The target was farnesyl diphosphate synthase from Bacillota, an enzyme of isoprenoid biosynthesis. Its site comprised mostly helical surfaces and several adjoining loops. The binder was a 71-residue minibinder with three helices and a long loop between the second and third.

Target sequence: MELGNELNEYKDIIESELDKTLPNEGMLQEKVFKAMRYSIFAGGKRLRPILTLKACKLISGDYKKALPFALALEMIHTYSLIHDDLPAMDDDDYRRGKLTNHKVYGEDIAILAGDALLNYAYETMIDAIKNNKNYRNEYINAFIEIAKAAGVFGMIGGQVVDVLSEGKDIGEETLKFIHKNKTSALIEASIVAGAIIGGATEQEINKLRQYGKAIGLGYQIRDDILDEIGDINKLGKDIGSDEENNKVTYVAMYGLEKSIEETKRLSEIAKNALKLFEHKETVDFFKRLCNYLVEREV

Starting binder sequence: GLRERVRARLRKLNAERLEILIFMLREAADPSNELYNGGPPFEDGNPPTDARRARWSMVADIAEEVLAELQ

A model of the two together, with the target as the first chain:
């Protein structure tokens, strides 16, 4: 199956399940329901929940038991976008080509919608744990993985450092902390949670964590390459020839040649991590996704 | 001009790196590519502008010319 068609198939499943799971209108607090839905359904590639479903399928042959956790991860991701866009944070007017939540609903409702999505994600996972005795241990362990990845030692911790670093010269260590925690932690948890729910061994979890880390860093370097090439002011400049732009990127730090080479290295690490697994169709999905996100294999 | 500066920079790459870069640029510039329509795949940002897509396409065209010189 072509990658784009497969991604769209899973995206449709996830959006249908989100529509069924999120609260609807008809209550005094219904405006926050509308605000939650506005951001959830404004668009998005659903890559985090897709990774969760496909990791579960890789291990157990079936994605369905991972659905509640896949939905929760998308809710957590979306809450972070709502809060990141706020005037106190990035102060963005547009997300996914549409007005940000606070531009439509005001700051007060947008703050509460982000809070609600985060809380509802945990409610969704806890309900799954309560209602599914056969998977209870796996569900608890996946919940722990997701909760820590979203928390102060993961995404929130990364966001704090990102906020404190705004407008400052930052070093390589700080940049790596932000990329690892703000961005990559939830991606990694999406894959690992799915694997745990599928019944993965510790060795299998470690390999899928390696895969997640590699694509998380790799796509960021690829984005830096595309940003460098797409900016007319950056075209034609040598490495470190000017430090006039404010963005510290992998390309700015190491140059275009080494950046391209690093995407190749990370793609190889990701694909090597997959050699442990036997479900050929699902392994092929993860290989094709790596090619698309990081670097195409010849 | 701009094209000559871009060409000079791309000539520092070997054939393999040029092929990788051409693929990246063509994928990103394609408006039908849903994974890049919102910017970086995991960030769900805003779609690239037409001007940015055009720049990616222009650089890919130049990279193909440079690659042809190496053959």
């Amino acid at each position: 199956m072509e990658l784009g068609n497969e991604l769209n198939e899973y995206k449709d499943i996830i959006e249908s399940e989100l529509d069924k799971t999120l609260p609807n209108e008809g209550m005094l607090q219904e405006k926050v329901f509308k605000a939650m839905r506005y951001s959830i359904f404004a668009g998005g590639k659903r890559l985090r929940p897709i990774l969760t479903l496909k990791a579960c399928k890789l291990i157990s042959g079936d994605y369905k038991k991972a659905l509640p956790f896949a939905l929760a991860l998308e809710m957590i991701h979306t809450y972070s976008l709502i809060h990141d866009d706020l005037p106190a944070m990035d102060d963005d007017d547009y997300r996914r080509g549409k007005l940000t939540n606070h531009k439509v609903y005001g700051e007060d409702i947008a703050i509460l919608a982000g809070d609600a999505l985060l809380n509802y994600a945990y409610e969704t996972m806890i309900d799954a744990i309560k209602n599914n005795k056969n998977y209870r241990n796996e569900y608890i362990n996946a919940f722990i993985e997701i909760a820590k990845a979203a928390g102060v030692f993961g995404m929130i911790g990364g966001q704090v450092v990102d906020v404190l670093s705004e407008g400052k010269d930052i070093g390589e260590e700080t940049l790596k902390f932000i990329h690892k925690n703000k961005t990559s932690a939830l991606i990694e948890a999406s894959i690992v949670a799915g694997a745990i729910i599928g019944g993965a061994t510790e060795q299998e979890i470690n390999k899928l964590r390696q895969y997640g880390k590699a694509i998380g860093l790799g796509y960021q370097i690829r984005d830096d390459i595309l940003d460098e090439i797409g900016d007319i002011n950056k075209l034609g400049k040598d490495i470190g020839s000017d430090e006039e732009n404010n963005k510290v990127t992998y390309v700015a730090m190491y140059g275009l040649e080494k950046s391209i080479e690093e995407t190749k290295r990370l793609s190889e690490i990701a694909k090597n991590a997959l050699k442990l697994f036997e479900h050929k169709e699902t392994v092929d999905f993860f290989k094709r996704l790596c090619n698309y996100l990081v670097e195409r294999e010849v | 001009g701009l094209r000559e500066r871009v060409r000079a920079r791309l000539r520092k790459l070997n054939a393999e790196r040029l092929e990788i870069l051409i693929f990246m640029l063509r994928e990103a510039a394609d408006p039908s590519n849903e994974l890049y329509n919102g910017g970086p795949p995991f960030e769900d940002g805003n779609p690239p502008t037409d001007a940015r897509r055009a720049r990616w396409s222009m650089v890919a065209d130049i990279a193909e010319e440079v690659l042809a010189e190496l053959q």

All structures described here, and every gain, loss or tie in binding, were computed rather than measured. Each mutant was made from, and compared with, the best design up to that point, termed the parent sequence. Residues belong to the binder unless attributed to the target.

## Mutant 1: p.Glu27Asp and p.Phe42His

Set against the parent sequence, this double mutant showed inferior predicted binding. Phe42, in the long loop, had occupied a largely hydrophobic pocket formed by target Leu47, Arg48, Leu51, Ile187, Tyr219 and Leu293, whereas the more polar His42 lay against target Asp223. In helix 2, Asp27 formed a salt bridge with target Arg222, which Glu27 had only grazed. Vacating the pocket plausibly outweighed that bridge, although the mutations were not separated.

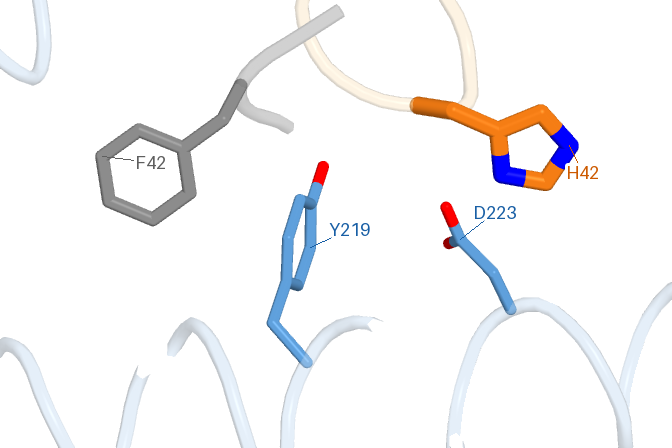
Close-up of p.Phe42His near target Tyr219 and Asp223, with the old binder laid onto the new pose (old side chain gray, new one orange, target residues blue). Here and below, any dashes link polar atoms that lie close in one sampled model; a bond that most other predictions lack is treated as absent in the text.

## Mutant 2: p.Asp44Gln

Carrying p.Asp44Gln, the binder was impaired in predicted binding. Asp44, in the long loop, had formed a salt bridge with target Arg96 and hydrogen bonds to target His77 and the Lys45 backbone. Gln44 only brushed target Arg48 and His77, and nearby Asn46 lost part of its hold on the target backbone. This polar network apparently suited a short, negative side chain.

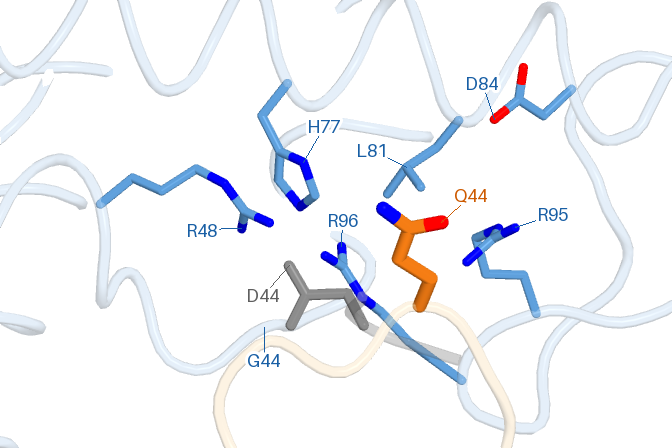
Close-up of p.Asp44Gln with target residues including Arg48, His77, Arg95 and Arg96.

## Mutant 3: p.Glu16Tyr

For the binder carrying p.Glu16Tyr, modelled association was disfavored relative to the parent sequence. Glu16, in helix 2, had paired with the positive charge of target Lys264. Tyr16 still touched that lysine, reached target Val298 and hydrogen-bonded to target Glu295, but these contacts seemingly did not compensate for the salt bridge.

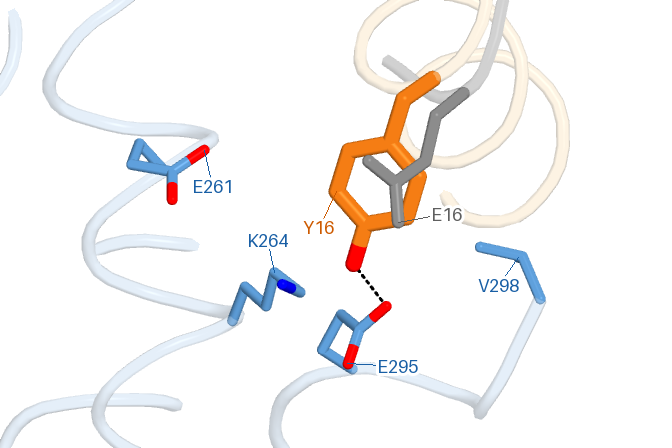
Close-up of p.Glu16Tyr with target Glu261, Lys264, Glu295 and Val298.

## Mutant 4: p.Ile20Lys

The p.Ile20Lys mutation was predicted to be detrimental to binding. Ile20, in helix 2, had rested on target Ile260 and Glu295. Lys20 gained a salt bridge with the glutamate but left the isoleucine and placed its charge near target Lys264. Lost hydrophobic contact and repulsion probably outweighed the new ion pair.

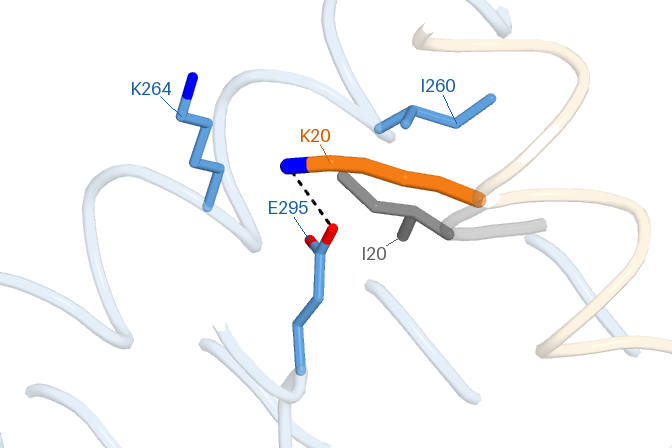
Close-up of p.Ile20Lys with target Ile260, Lys264 and Glu295.

## Mutant 5: p.Arg5Leu

The p.Arg5Leu mutant was indistinguishable from the parent sequence in computed binding. In helix 1, Arg5 and Leu5 both lay against target Gly236. The arginine had no salt bridge to lose, which may explain why a nonpolar replacement was tolerated.

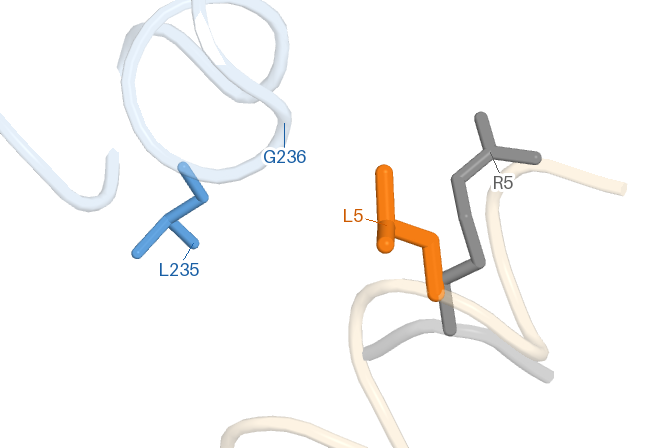
Close-up of p.Arg5Leu with target Leu235 and Gly236.

## Mutant 6: p.Arg5Gln

With p.Arg5Gln, the binder was essentially unchanged in predicted binding. Gln5 also kept the contact with target Gly236. Charged, nonpolar and neutral polar residues thus fared alike, suggesting that this contact depended little on side-chain chemistry.

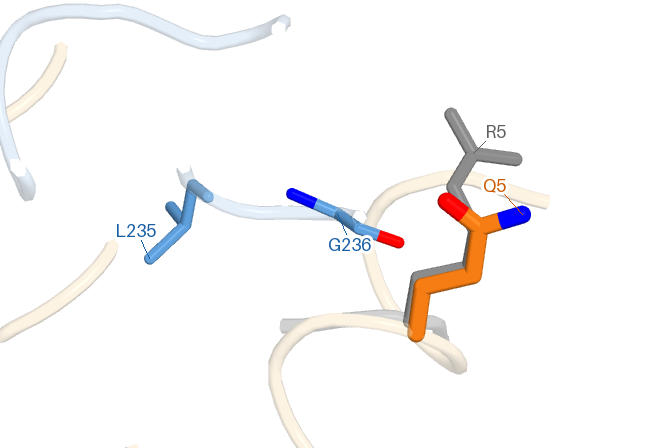
Close-up of p.Arg5Gln with target Leu235 and Gly236.

## Mutant 7: p.Arg52Tyr

Modelled association of the p.Arg52Tyr mutant was on par with the parent sequence. In helix 3, the salt bridge from Arg52 to target Asp227 became a hydrogen bond from Tyr52, which kept contact with target Gly230 and added target Asp231. The exchange appeared roughly even, and the starting design remained the parent sequence.

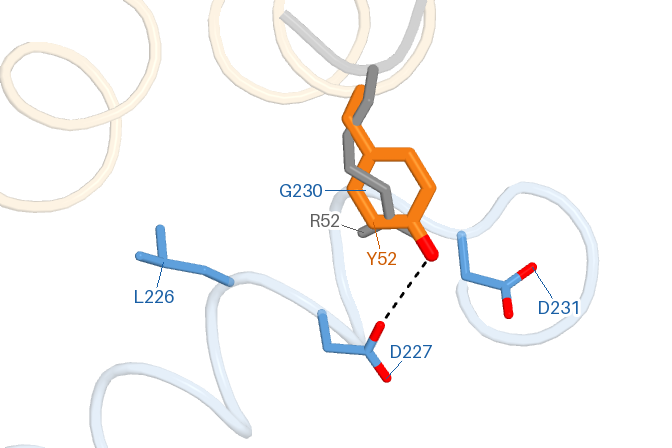
Close-up of p.Arg52Tyr with target Leu226, Asp227, Gly230 and Asp231.

## Mutant 8: p.Arg9Trp and p.Arg55Ser

Together, p.Arg9Trp and p.Arg55Ser were predicted to be beneficial for binding. In helix 1, Trp9 gave up the salt bridge from Arg9 to target Glu228 and settled against target Ile229 and Leu256. In helix 3, Ser55 hydrogen-bonded to the backbone of target Ile229, whereas Arg55 had bonded to that of Gly230. Covering aliphatic surface with a large aromatic ring may have helped, but neither mutation was tested alone. Both were carried forward.

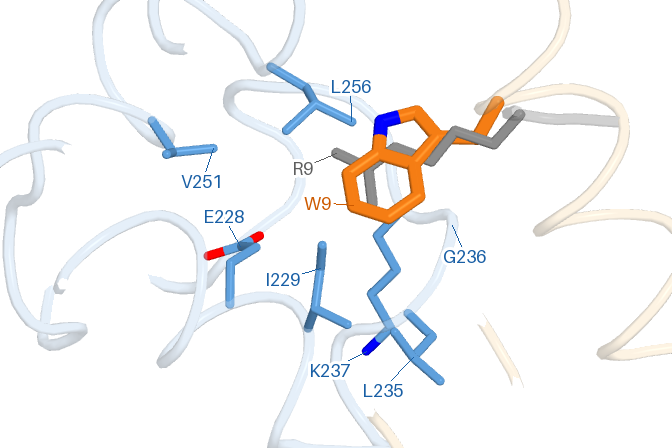
Close-up of p.Arg9Trp with target residues including Glu228, Ile229, Leu235 and Leu256.

## Mutant 9: p.Ala28Leu

Compared with the new parent sequence, the p.Ala28Leu mutant was far inferior in predicted binding. Leu28, in helix 2, met target Leu226 as Ala28 had. However, Leu13 and Ile20 lost contact with target Ile260, and Met24 with target Ile225. The bulkier side chain probably kept the helix from seating closely.

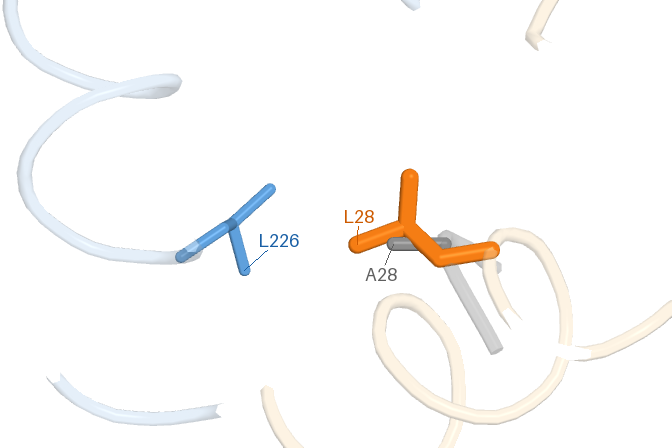
Close-up of p.Ala28Leu with target Leu226.

## Mutant 10: p.Pro40Gly

Carrying p.Pro40Gly, the binder was improved in predicted binding. Pro40, in the long loop, had leaned on target Asp223, whereas Gly40 hydrogen-bonded through its backbone to target Lys45. Elsewhere, Ile20 gained contact with target Lys264 and Val294, and Phe23 with target Tyr292. Glycine's flexibility may have let the loop adopt a better-fitting shape. The mutation was retained.

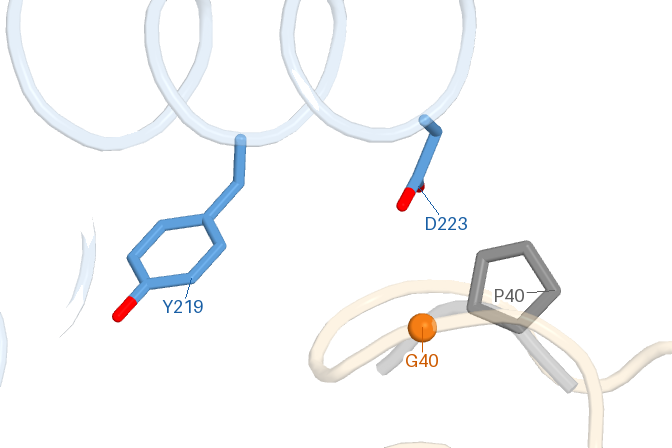
Close-up of p.Pro40Gly with target Tyr219 and Asp223.

## Mutant 11: p.Phe42Tyr

For the binder carrying p.Phe42Tyr, modelled association was strongly disfavored relative to the parent sequence. Phe42 had sat among target Leu47, Arg48, Leu51, Ile187, Ile215 and Tyr219, while Tyr42 lay outside this pocket, against target Asp223 and Leu226. The pocket seemingly could not accommodate the added hydroxyl. Histidine had been similarly displaced, consistent with a preference for a nonpolar ring.

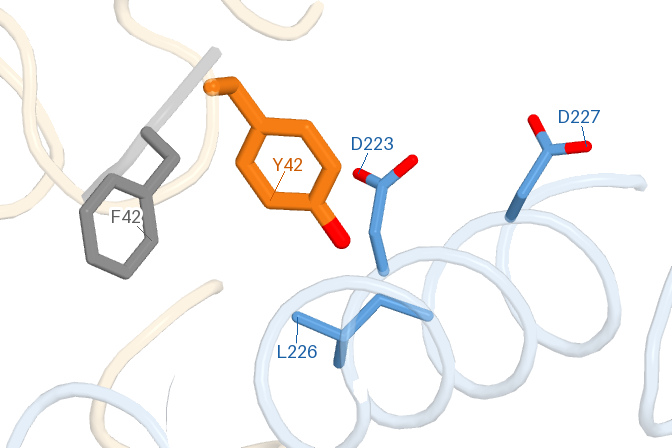
Close-up of p.Phe42Tyr with target Asp223, Leu226 and Asp227, with the old binder laid onto the new pose.

## Mutant 12: p.Pro41Tyr and p.Met58Ile

The combination of p.Pro41Tyr and p.Met58Ile was expected to be detrimental to binding. Pro41, in the long loop, had contacted target Tyr219, whereas Tyr41 lay against target Asp223. In helix 3, Ile58 met target Ile232, which Met58 had scarcely reached. Trp9, Ile20 and Phe23 each lost hydrophobic contact. Removing the proline may have disturbed the loop, but neither mutation could be singled out.

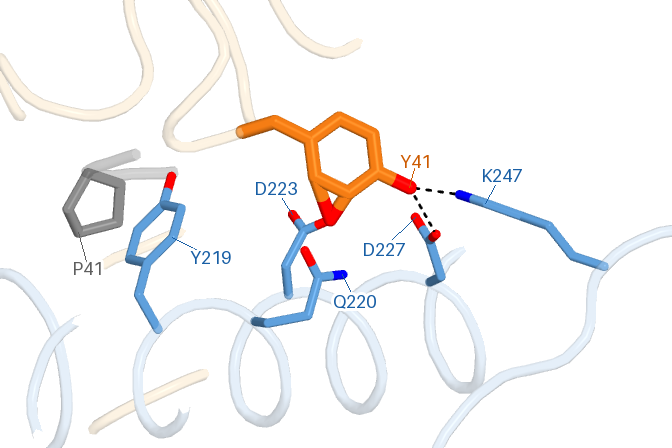
Close-up of p.Pro41Tyr with target residues including Tyr219, Gln220 and Asp223, with the old binder laid onto the new pose.

## Mutant 13: p.Leu13Lys and p.Asn37Asp

Set against the parent sequence, this mutant showed far inferior computed binding. Leu13, between helices 1 and 2, had covered target Glu257 and Ile260. Lys13 formed a salt bridge with the former but left the latter, and Trp9 lost contact with target Ile229. In the long loop, Asp37 kept the backbone hydrogen bond that Asn37 had made to target Lys45. The hydrophobic losses offered a plausible explanation, though an effect of Asp37 could not be excluded.

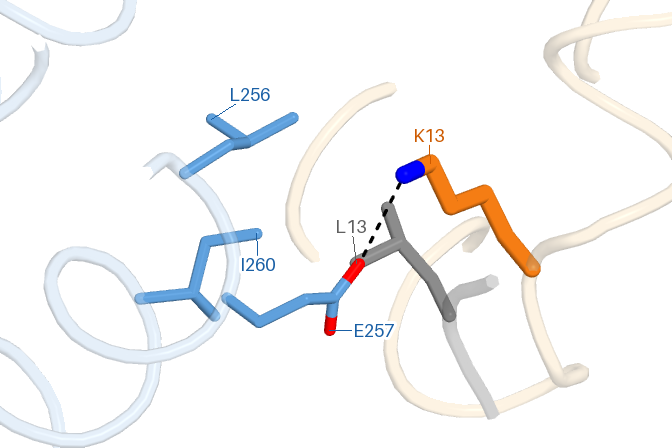
Close-up of p.Leu13Lys with target Leu256, Glu257 and Ile260.

## Mutant 14: p.Tyr36Glu

With p.Tyr36Glu, the binder was improved in predicted binding. Tyr36, in the long loop, had hydrogen-bonded to target Arg222 and touched target Leu226. Glu36 formed a salt bridge with that arginine and a hydrogen bond to target Tyr292, while neighboring Leu35 gained contact with target Leu3 and Gly4. A carboxylate probably complemented the arginine better than a neutral hydroxyl. This mutant became the parent sequence.

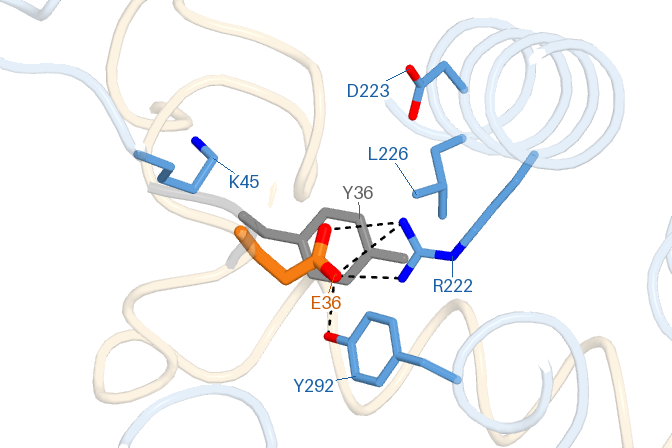
Close-up of p.Tyr36Glu with target residues including Arg222, Leu226 and Tyr292.

## Mutant 15: p.Glu36Arg

Modelled association of the p.Glu36Arg mutant was disfavored relative to the parent sequence. Arg36 still touched target Tyr292 but lost both the hydrogen bond to it and the salt bridge with target Arg222. Asn33 also lost its hydrogen bond to that tyrosine. The charge reversal supported the inference that an acidic residue suited this position, and Glu36 was kept.

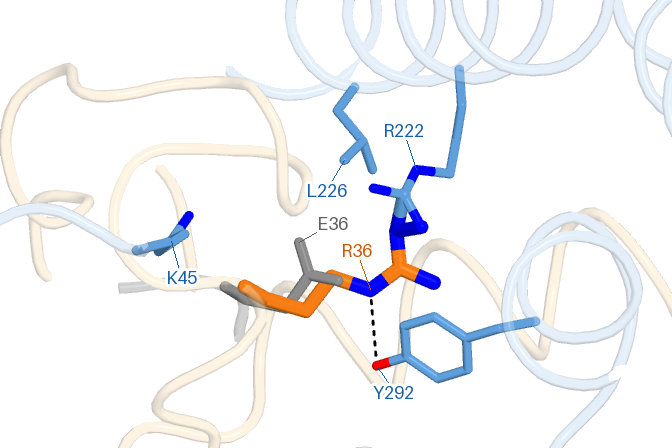
Close-up of p.Glu36Arg with target Lys45, Arg222, Leu226 and Tyr292.

## Final design and target preferences

The best design overall was mutant 14, which carried p.Arg9Trp, p.Tyr36Glu, p.Pro40Gly and p.Arg55Ser. Its predicted binding was far better than that of the starting design.

Final binder sequence: GLRERVRAWLRKLNAERLEILIFMLREAADPSNELENGGGPFEDGNPPTDARRASWSMVADIAEEVLAELQ

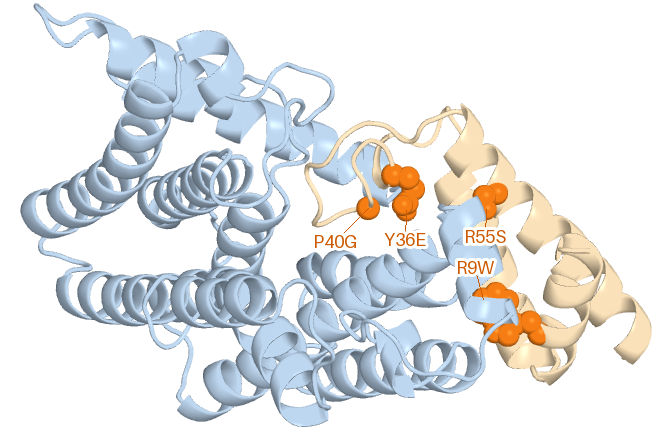
The whole final complex, with the target pale blue, the binder pale orange and the side chains that differ from the start as orange spheres.

In the long loop, the predictions favored phenylalanine at position 42 for the target's hydrophobic pocket, flexible glycine at 40, and acidic residues at 36 and 44, facing target Arg222 and Arg96 respectively. Along helix 2, they favored glutamate at 16 opposite target Lys264, nonpolar isoleucine at 20 against target Ile260, and small alanine at 28 against target Leu226. Trp9 and Ser55, both near target Ile229, were favored as a pair. Leu13 and Pro41 appeared worth keeping, on the weaker evidence of double mutants, while positions 5 and 52 tolerated the replacements tried.

The predictions argued against a polar ring at position 42, added bulk at 28, loss of the negative charge at 16, 36 or 44, and lysine in place of the hydrophobic contacts with target Ile260, even where it gained a salt bridge.